Target, an anti-anti-sigma regulatory factor: MTKIAYPRVLVETIHGVTIANFADTEILNEEVIGEIDEQLQELIGGLGQADLLLNFREVRLMSSTMLAVLLKFARRVSAAQGRLKLCCIAPDLAQVFKITRFDRIFEIYDEESKALDSF

Starting binder, a nanobody: EVQLVESGGGLVQPGGSLRLSCAASGFTFYKYVMSWVRQAPGKGLEWVSYIFSLVDYTNYADSVKGRFTISRDNSKNTLYLQMNSLRAEDTASYYCARLNVALLYFDVWGQGTLVTVSS

The predicted pose of the binder on its target:
Amino acid sequence: MTKIAYPRVLVETIHGVTIANFADTEILNEEVIGEIDEQLQELIGGLGQADLLLNFREVRLMSSTMLAVLLKFARRVSAAQGRLKLCCIAPDLAQVFKITRFDRIFEIYDEESKALDSF
Amino acid sequence: EVQLVESGGGLVQPGGSLRLSCAASGFTFYKYVMSWVRQAPGKGLEWVSYIFSLVDYTNYADSVKGRFTISRDNSKNTLYLQMNSLRAEDTASYYCARLNVALLYFDVWGQGTLVTVSS
């Protein structure tokens, strides 16, 4: 049973994959990022080994602090022997991943259905 | 006032080593991705390396990978570049720069420090 999402992260489960949907359009504020970080850490803490998909459909901007949160989360998922994939990253935001070379760290899909099929 | 001040440049023989420093002031240093960028005489800007603070993550241009090491000391608000196995093609003005990830732009630059690699 996947935990009910908090306001920053909406969680659902489809075919054994836990999907975390970010609710915020601009992830720039430190308080917002701190809440996202806490909710992601609580999610993986509760699940342990899991197949996880982060959905960025609503997200248009993020700061380097949020990128650090993503990498921290990825490392924890890997330490728990899980798999983490990302999807639905808008073109403007994809440039952020490209310049930081996060696109070389993460497995990223254009669409949620394609990401789900890849597990 | 936001400032970045580089030091440590100079004349060095091929195969030599040099350590650059960048003193930061006027902003919360540990919250920012910091970078080294260089410009060889008569050439465009070339990104060299960047370093995160909130997560252990660094990256390097292929031209310097294995020879240069970026580091930072957040308690001293200082960025470093250790340059080993220097080559003539490393001759350039080296700039410390702050990356604004949300805007995909280096928004603060130092004045640069000249490194000349010549016998």
């Amino acid at each position: 049973m996947t935990k009910i999402a908090y306001p920053r992260v909406l969680v659902e489960t489809i075919h054994g994959v836990t999907i975390a949907n970010f609710a915020d359009t601009e992830i720039l504020n430190e308080e917002v990022i701190g809440e996202i970080d806490e909710q992601l850490q609580e999610l993986i803490g509760g699940l342990g080994q899991a197949d996880l998909l982060l959905n960025f459909r609503e997200v248009r901007l993020m700061s380097s602090t949020m990128l650090a949160v993503l990498l921290k989360f990825a490392r924890r998922v890997s330490a728990a022997q899980g798999r983490l994939k990302l999807c639905c990253i808008a073109p403007d935001l994809a440039q952020v991943f490209k310049i930081t070379r996060f696109d070389r760290i993460f497995e990223i899909y254009d669409e949620e259905s394609k990401a789900l099929d890849s597990f | 006032e936001v400032q970045l001040v580089e030091s440590g440049g100079g004349l060095v023989q091929p195969g030599g080593s040099l350590r650059l420093s960048c003193a930061a002031s006027g902003f919360t240093f540990y919250k920012y991705v910091m970078s080294w960028v260089r410009q060889a005489p008569g050439k465009g800007l070339e990104w060299v390396s960047y370093i995160f603070s909130l997560v252990d993550y660094t990256n390097y241009a292929d031209s310097v990978k294995g020879r240069f090491t970026i580091s930072r000391d957040n308690s001293k608000n200082t960025l470093y570049l250790q340059m080993n196995s220097l080559r003539a093609e490393d001759t350039a003005s080296y700039y410390c720069a702050r990356l604004n990830v949300a805007l995909l732009y280096f928004d603060v630059w130092g004045q640069g420090t000249l490194v000349t690699v010549s016998s």

The site is a largely helical, hydrophobic patch that includes target L67, A68, L71, V96, I99, T100 and F102, bordered by R75 and R101. The binder starts with CDR2 against the L71 and T100 side and CDR3 against S64 and V96. Numbering is sequential along each chain, not an antibody scheme. All structures and binding outcomes here come from computed models, not measurements. Each trial edits the running best, initially the starting binder, and is compared with it.

Problem 1. After V55K and Y57S in CDR2, does the binder bind more or less avidly?

Solution. Much less avidly, the prediction says, with no reliable pose. V55 rests on target A68 and L71, while Y57 covers target L71, F102 and I105 and hydrogen-bonds to the T100 backbone. Adding a charge and removing a ring could each spoil this hydrophobic contact.

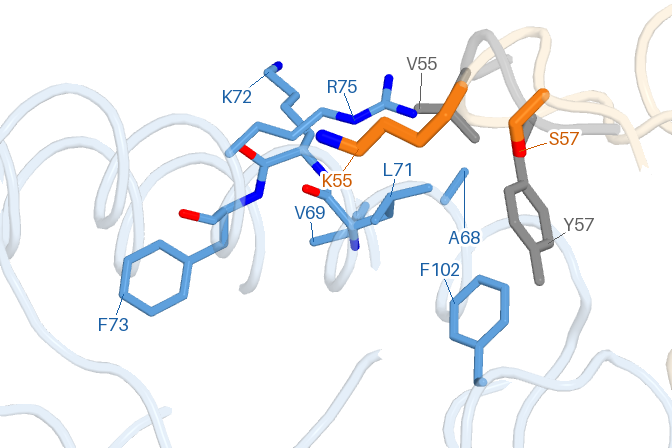
Y57S and V55K, overlaid on the earlier pose near target A68, L71 and F102, with old side chains gray, new ones orange and target residues blue. These views use one predicted model apiece and draw its polar contacts as dashes; the text follows the consensus of the predictions, so the two can differ.

Problem 2. Is binding lower or higher after V33I in CDR1?

Solution. Predicted binding is lower, and the pose is uncertain. V33 only grazes target S64. The extra carbon may crowd its neighbors, but so faint a contact explains little.

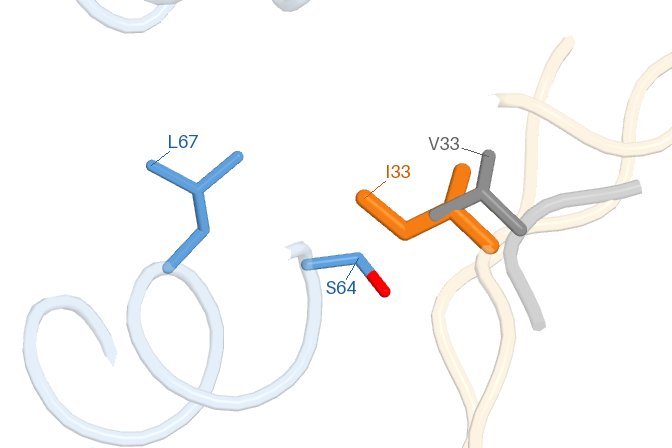
V33I beside target S64 and L67.

Problem 3. Do V55A in CDR2 and L104D in CDR3 strengthen binding?

Solution. No, modelled binding is far weaker, without a dependable pose. Alanine offers target A68 and L71 less surface, and aspartate puts a charge where leucine meets target Q95 and V96. Either could be responsible.

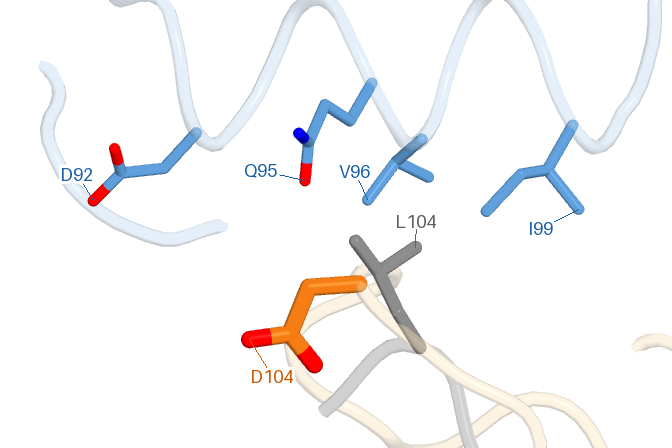
L104D near target D92, Q95 and V96.

Problem 4. In your view, does F52L in CDR2 make the binder stick better?

Solution. No, it is predicted to stick far worse and finds no convincing placement. F52 lies against target L67, T100 and F102. Leucine is hydrophobic too, so its shorter, branched shape is the likelier problem.

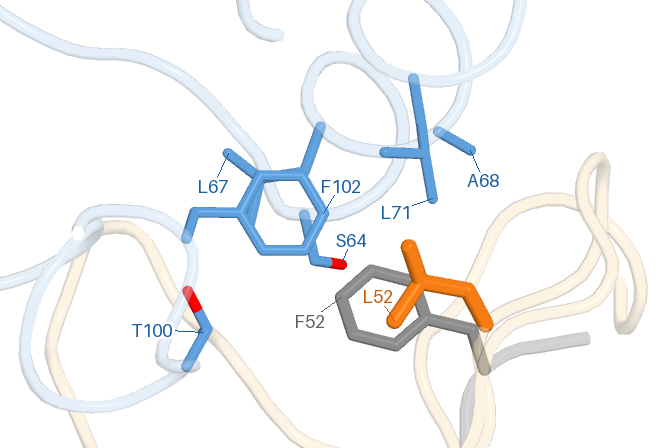
F52L among target L67, T100 and F102.

Problem 5. With Y50F in CDR2 and V101H in CDR3, is binding more or less avid?

Solution. Less avid in the model, which leaves the pose unsettled. Phenylalanine lacks the hydroxyl that Y50 offers the target T100 backbone. Histidine brings a larger, polar ring where valine fits against target S63, S64 and V96. Their effects cannot be separated.

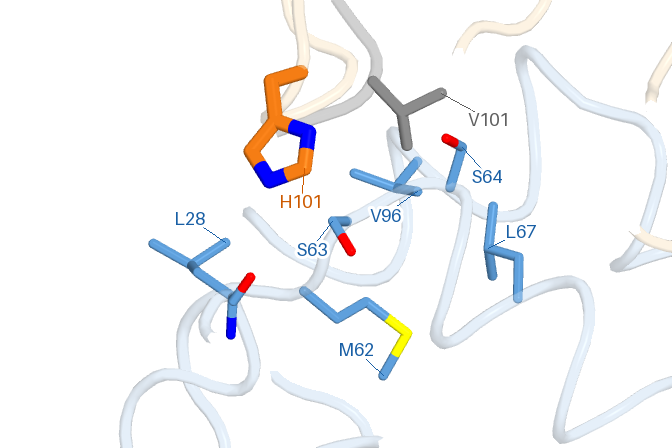
V101H overlaid on the earlier pose near target S63, S64 and V96.

Problem 6. Is binding lower or higher after F52M and L104A?

Solution. Higher, by prediction, and both edits enter the running best. M52 keeps target L67 and gains A68 but leaves T100 and F102. A104 still meets target Q95 and V96, and binder L99 now reaches target I99. Binder Y57 loses its hydrogen bond and target F102 contact, and binder K31 stops packing against target E30. Flexible methionine and compact alanine may let the loops settle better, though neither earns the credit alone.

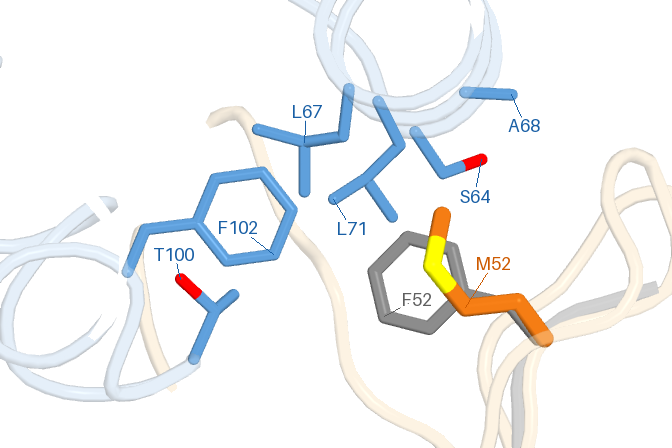
F52M near target L67, A68 and F102.

Problem 7. Does Y57L strengthen binding?

Solution. No, computed binding drops sharply and no trustworthy pose emerges. Y57 here touches target L71 and I105. Leucine could suit those partners chemically, but probably lacks tyrosine's reach and flat face.

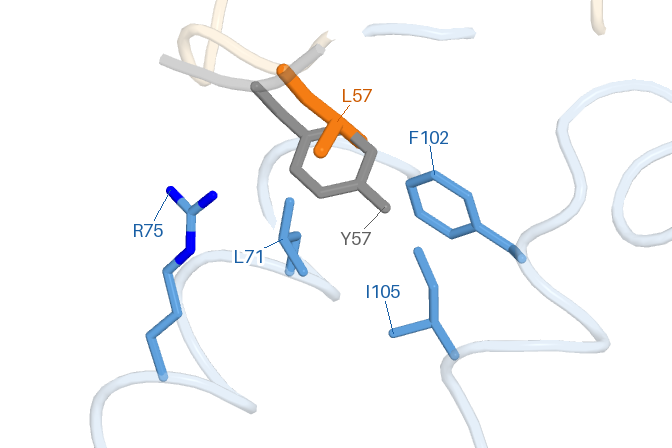
Y57L near target L71, F102 and I105.

Problem 8. Would you expect Y50H to make the binder stick better?

Solution. Yes, predicted binding improves greatly, and H50 is carried forward. It stays against target T100 without tyrosine's hydrogen bond. Binder M52 and Y57 both reach target F102, and Y57 regains its bond to the T100 backbone. A smaller residue at 50 seems to let its neighbors seat properly.

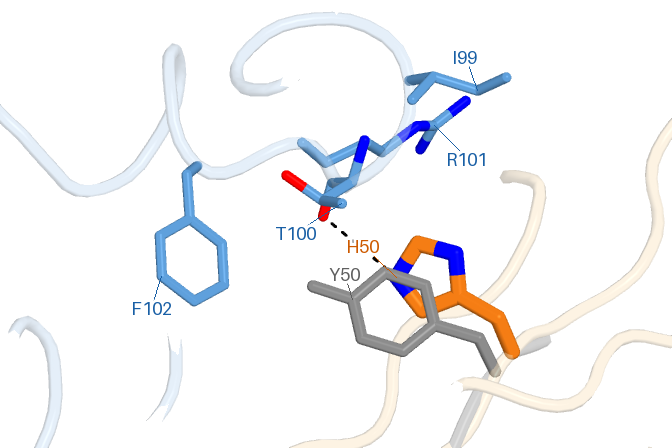
Y50H beside target T100, R101 and F102.

Problem 9. After D56H in CDR2 and Y105D in CDR3, does the binder hold on more or less avidly?

Solution. Less avidly, the model suggests. Position 56 keeps its backbone hydrogen bond to target R75, and position 105 still just brushes target I99. Moving a negative charge may matter, but these unchanged contacts do not explain the loss.

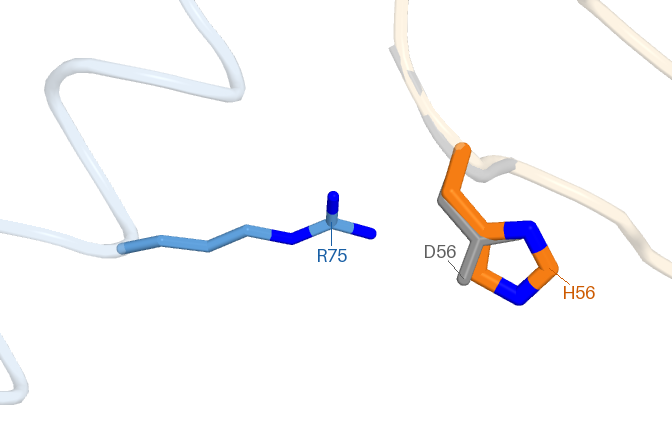
D56H beside target R75.

Problem 10. Is binding lower or higher after F106G in CDR3?

Solution. Far lower, as computed, with the placement in doubt. In the running best, F106 rests on target I99. Glycine removes that hydrophobic cover and may also loosen the loop.

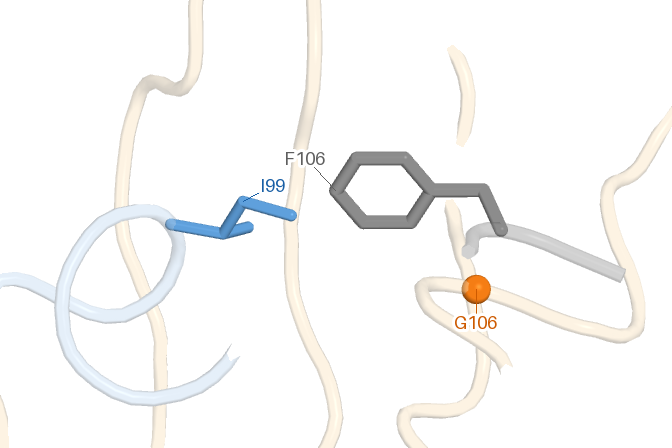
F106G beside target I99.

Problem 11. Does F106Y strengthen binding?

Solution. Yes, modelled binding strengthens, and Y106 joins the running best. The ring stays on target I99, while binder Y57 gains a hydrogen bond to the target R101 backbone. The new hydroxyl has no evident target partner, so its benefit may be indirect.

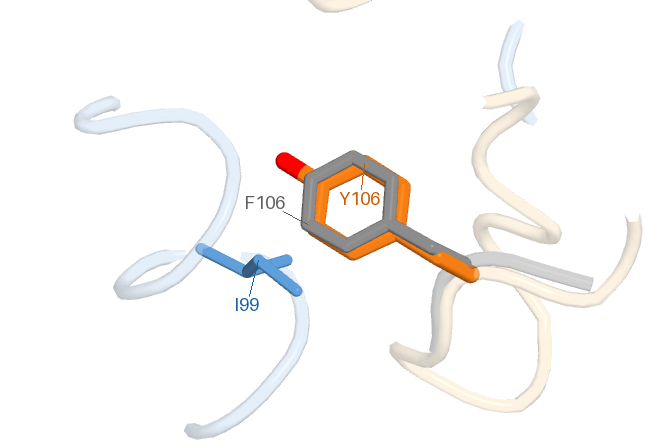
F106Y beside target I99.

Problem 12. What is your view of L99K in CDR3: does the binder stick better?

Solution. No, the prediction is far worse, and no clear pose forms. Binder L99 lies against target I99. Lysine probably brings a charge into a spot where it cannot stay hydrated.

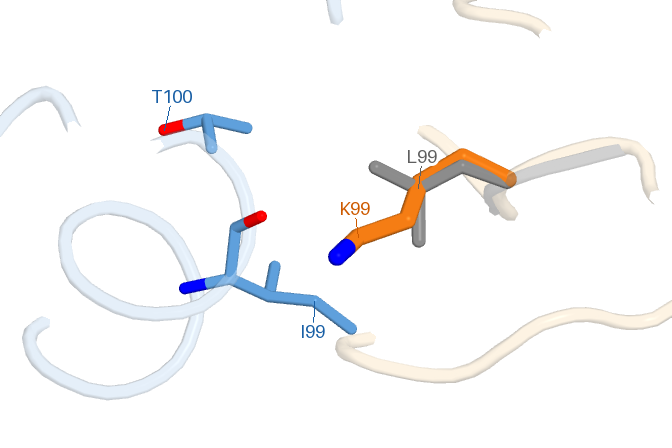
L99K overlaid on the earlier pose near target I99 and T100.

Problem 13. After H50L, is binding more or less avid?

Solution. More avid, by prediction, so L50 is kept. H50 has by now formed a hydrogen bond to the target T100 backbone, and leucine gives this up while still packing against T100. Binder Y57 also loses target I105 and its bond to R101. A compact nonpolar fit at 50 apparently outweighs these losses.

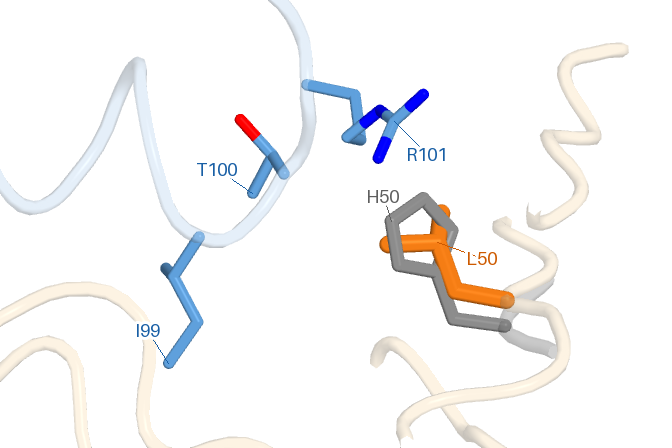
H50L near target I99, T100 and R101.

Problem 14. Is binding lower or higher after Y57S on its own?

Solution. Predicted binding is much lower. Tyrosine covers target L71 and F102 and bonds to the T100 backbone, whereas serine merely skims target L71 and R75. Binder M52 also loses target A68, and binder V55 loses L71, suggesting that the ring steadies the whole CDR2 contact.

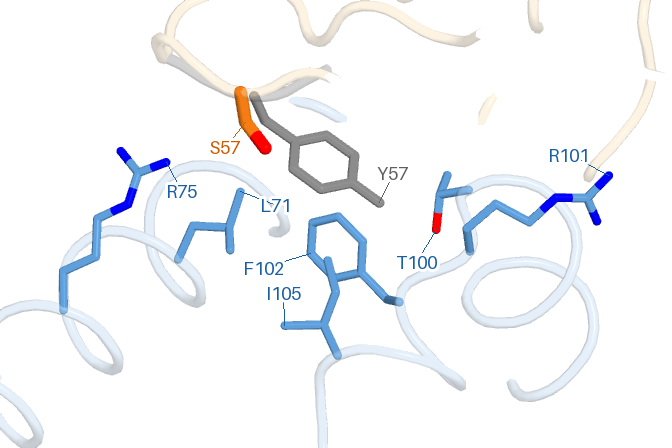
Y57S near target L71, R75 and F102.

Problem 15. Do V101I and A104G in CDR3 strengthen binding?

Solution. No, the model has it weakening. I101 keeps valine's current partners, target S63, S64 and L67, and adds V96. G104 gives up alanine's packing on target Q95 and V96, only brushing Q95 and I99. The lost methyl is a plausible cause, but crowding by isoleucine is possible too.

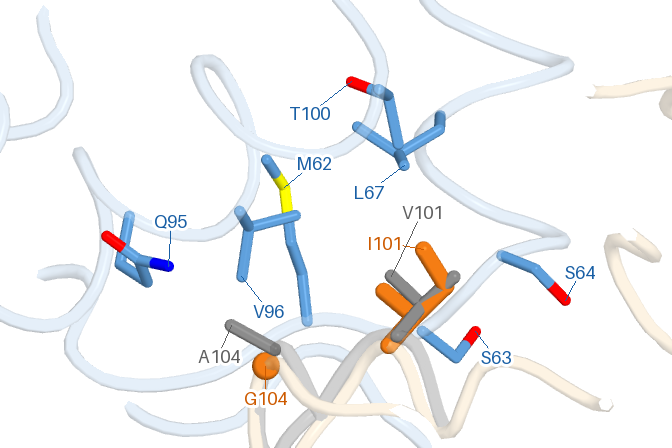
V101I and A104G near target S64, L67, Q95 and V96.

Problem 16. Do you think L54F in CDR2 and L99D in CDR3 make the binder stick better?

Solution. No, computed binding is far worse, with no credible pose. Aspartate replaces the leucine against target I99, plausibly repeating the trouble with lysine. The larger ring at 54, where leucine touches target T65, may contribute.

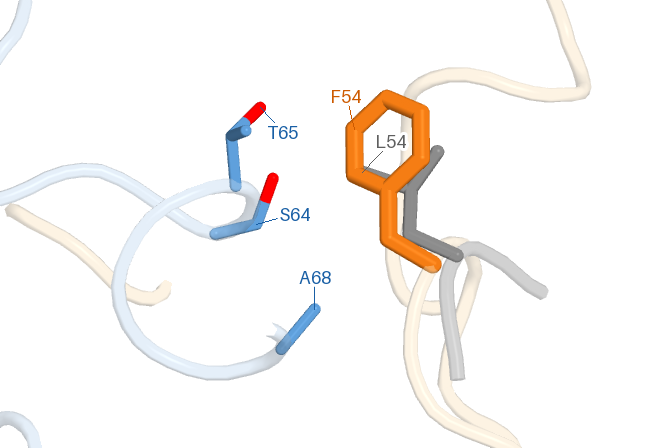
L54F overlaid on the earlier pose near target S64, T65 and A68.

Problem 17. After D56T, does the binder bind more or less avidly?

Solution. Apparently neither: predicted binding is about the same, and the running best keeps D56. The hydrogen bond to target R75 uses the binder's backbone and survives, so the negative charge seems dispensable.

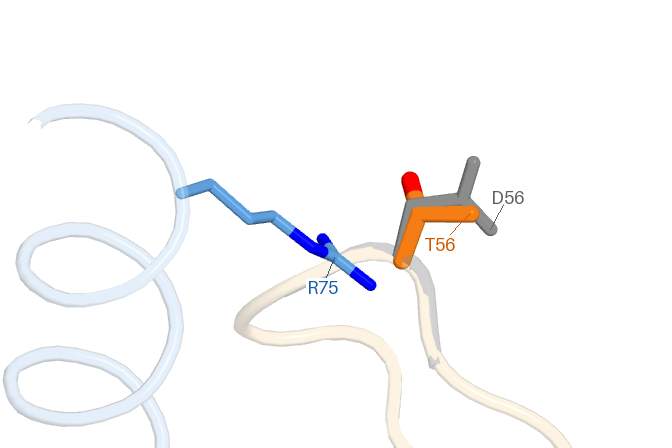
D56T beside target R75.

Problem 18. Is binding lower or higher after Y57W?

Solution. Much lower in the model. Tryptophan keeps target L71 and F102 and adds I105, but loses the hydrogen bond to T100, while binder M52 slips off target A68. The bulkier ring probably disturbs the fit.

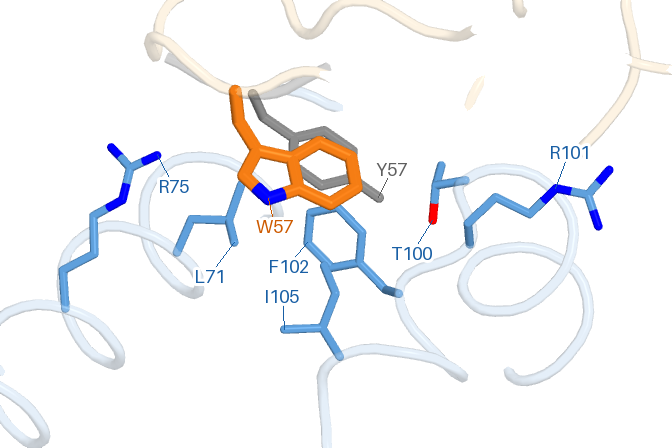
Y57W among target L71, T100, F102 and I105.

Problem 19. Do L50Y and Y105R strengthen binding?

Solution. No, binding is predicted to weaken. Y50 recovers its bond to the target T100 backbone, but binder Y57 loses its own. Binder M52 and Y57 both leave target F102, although Y57 gains I105. This reverses the gains seen with Y50H and points toward tyrosine's bulk, though R105, still only grazing target I99, may share the blame.

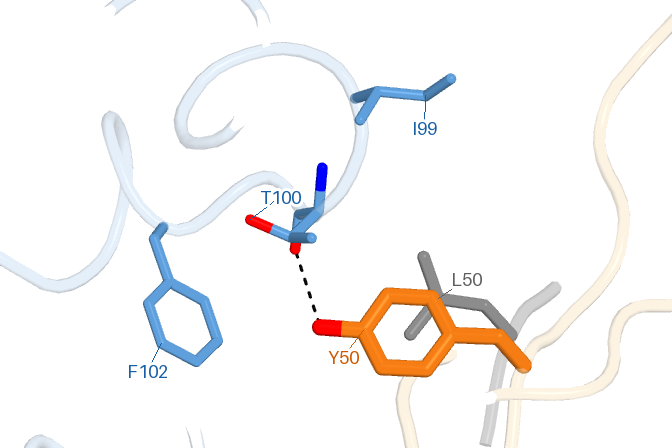
L50Y near target I99, T100 and F102.

The best design overall comes from trial 13 and carries Y50L, F52M, L104A and F106Y. It has a confidently modelled interface and is predicted to bind far better than the start.

Final sequence: EVQLVESGGGLVQPGGSLRLSCAASGFTFYKYVMSWVRQAPGKGLEWVSLIMSLVDYTNYADSVKGRFTISRDNSKNTLYLQMNSLRAEDTASYYCARLNVALAYYDVWGQGTLVTVSS

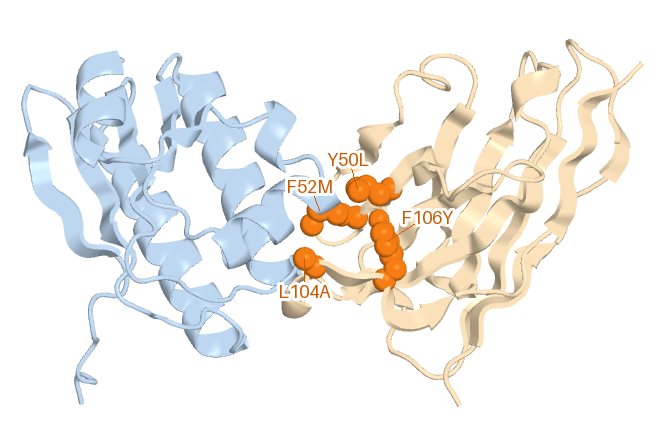
The final complex, target pale blue and binder pale orange, with side chains that differ from the start as orange spheres.

For this target, the predictions favor closely fitted, mostly nonpolar side chains. In CDR2, they favor tyrosine at 57, covering target L71 and F102 and bonding to the T100 backbone, over serine, leucine or tryptophan. Beside it they favor a compact leucine at 50 against target T100. Methionine at 52, adopted together with A104, spans target L67, A68 and F102, while L54 and V55 cover target T65, A68 and L71. Position 56 meets target R75 through its backbone and accepts threonine.

In CDR3, they favor leucine at 99 and an aromatic ring at 106, preferably tyrosine, both against target I99. The best design also keeps small side chains, V101 against target S63, S64 and L67 and A104 against target Q95 and V96, though these positions are only tested in pairs of edits.

The predictions argue against charge on the hydrophobic patch, most clearly at binder 99, and against glycine at 106, leucine at 52 and isoleucine at 33. They also discourage pursuing an extra contact or hydrogen bond with a side chain that unseats its neighbors.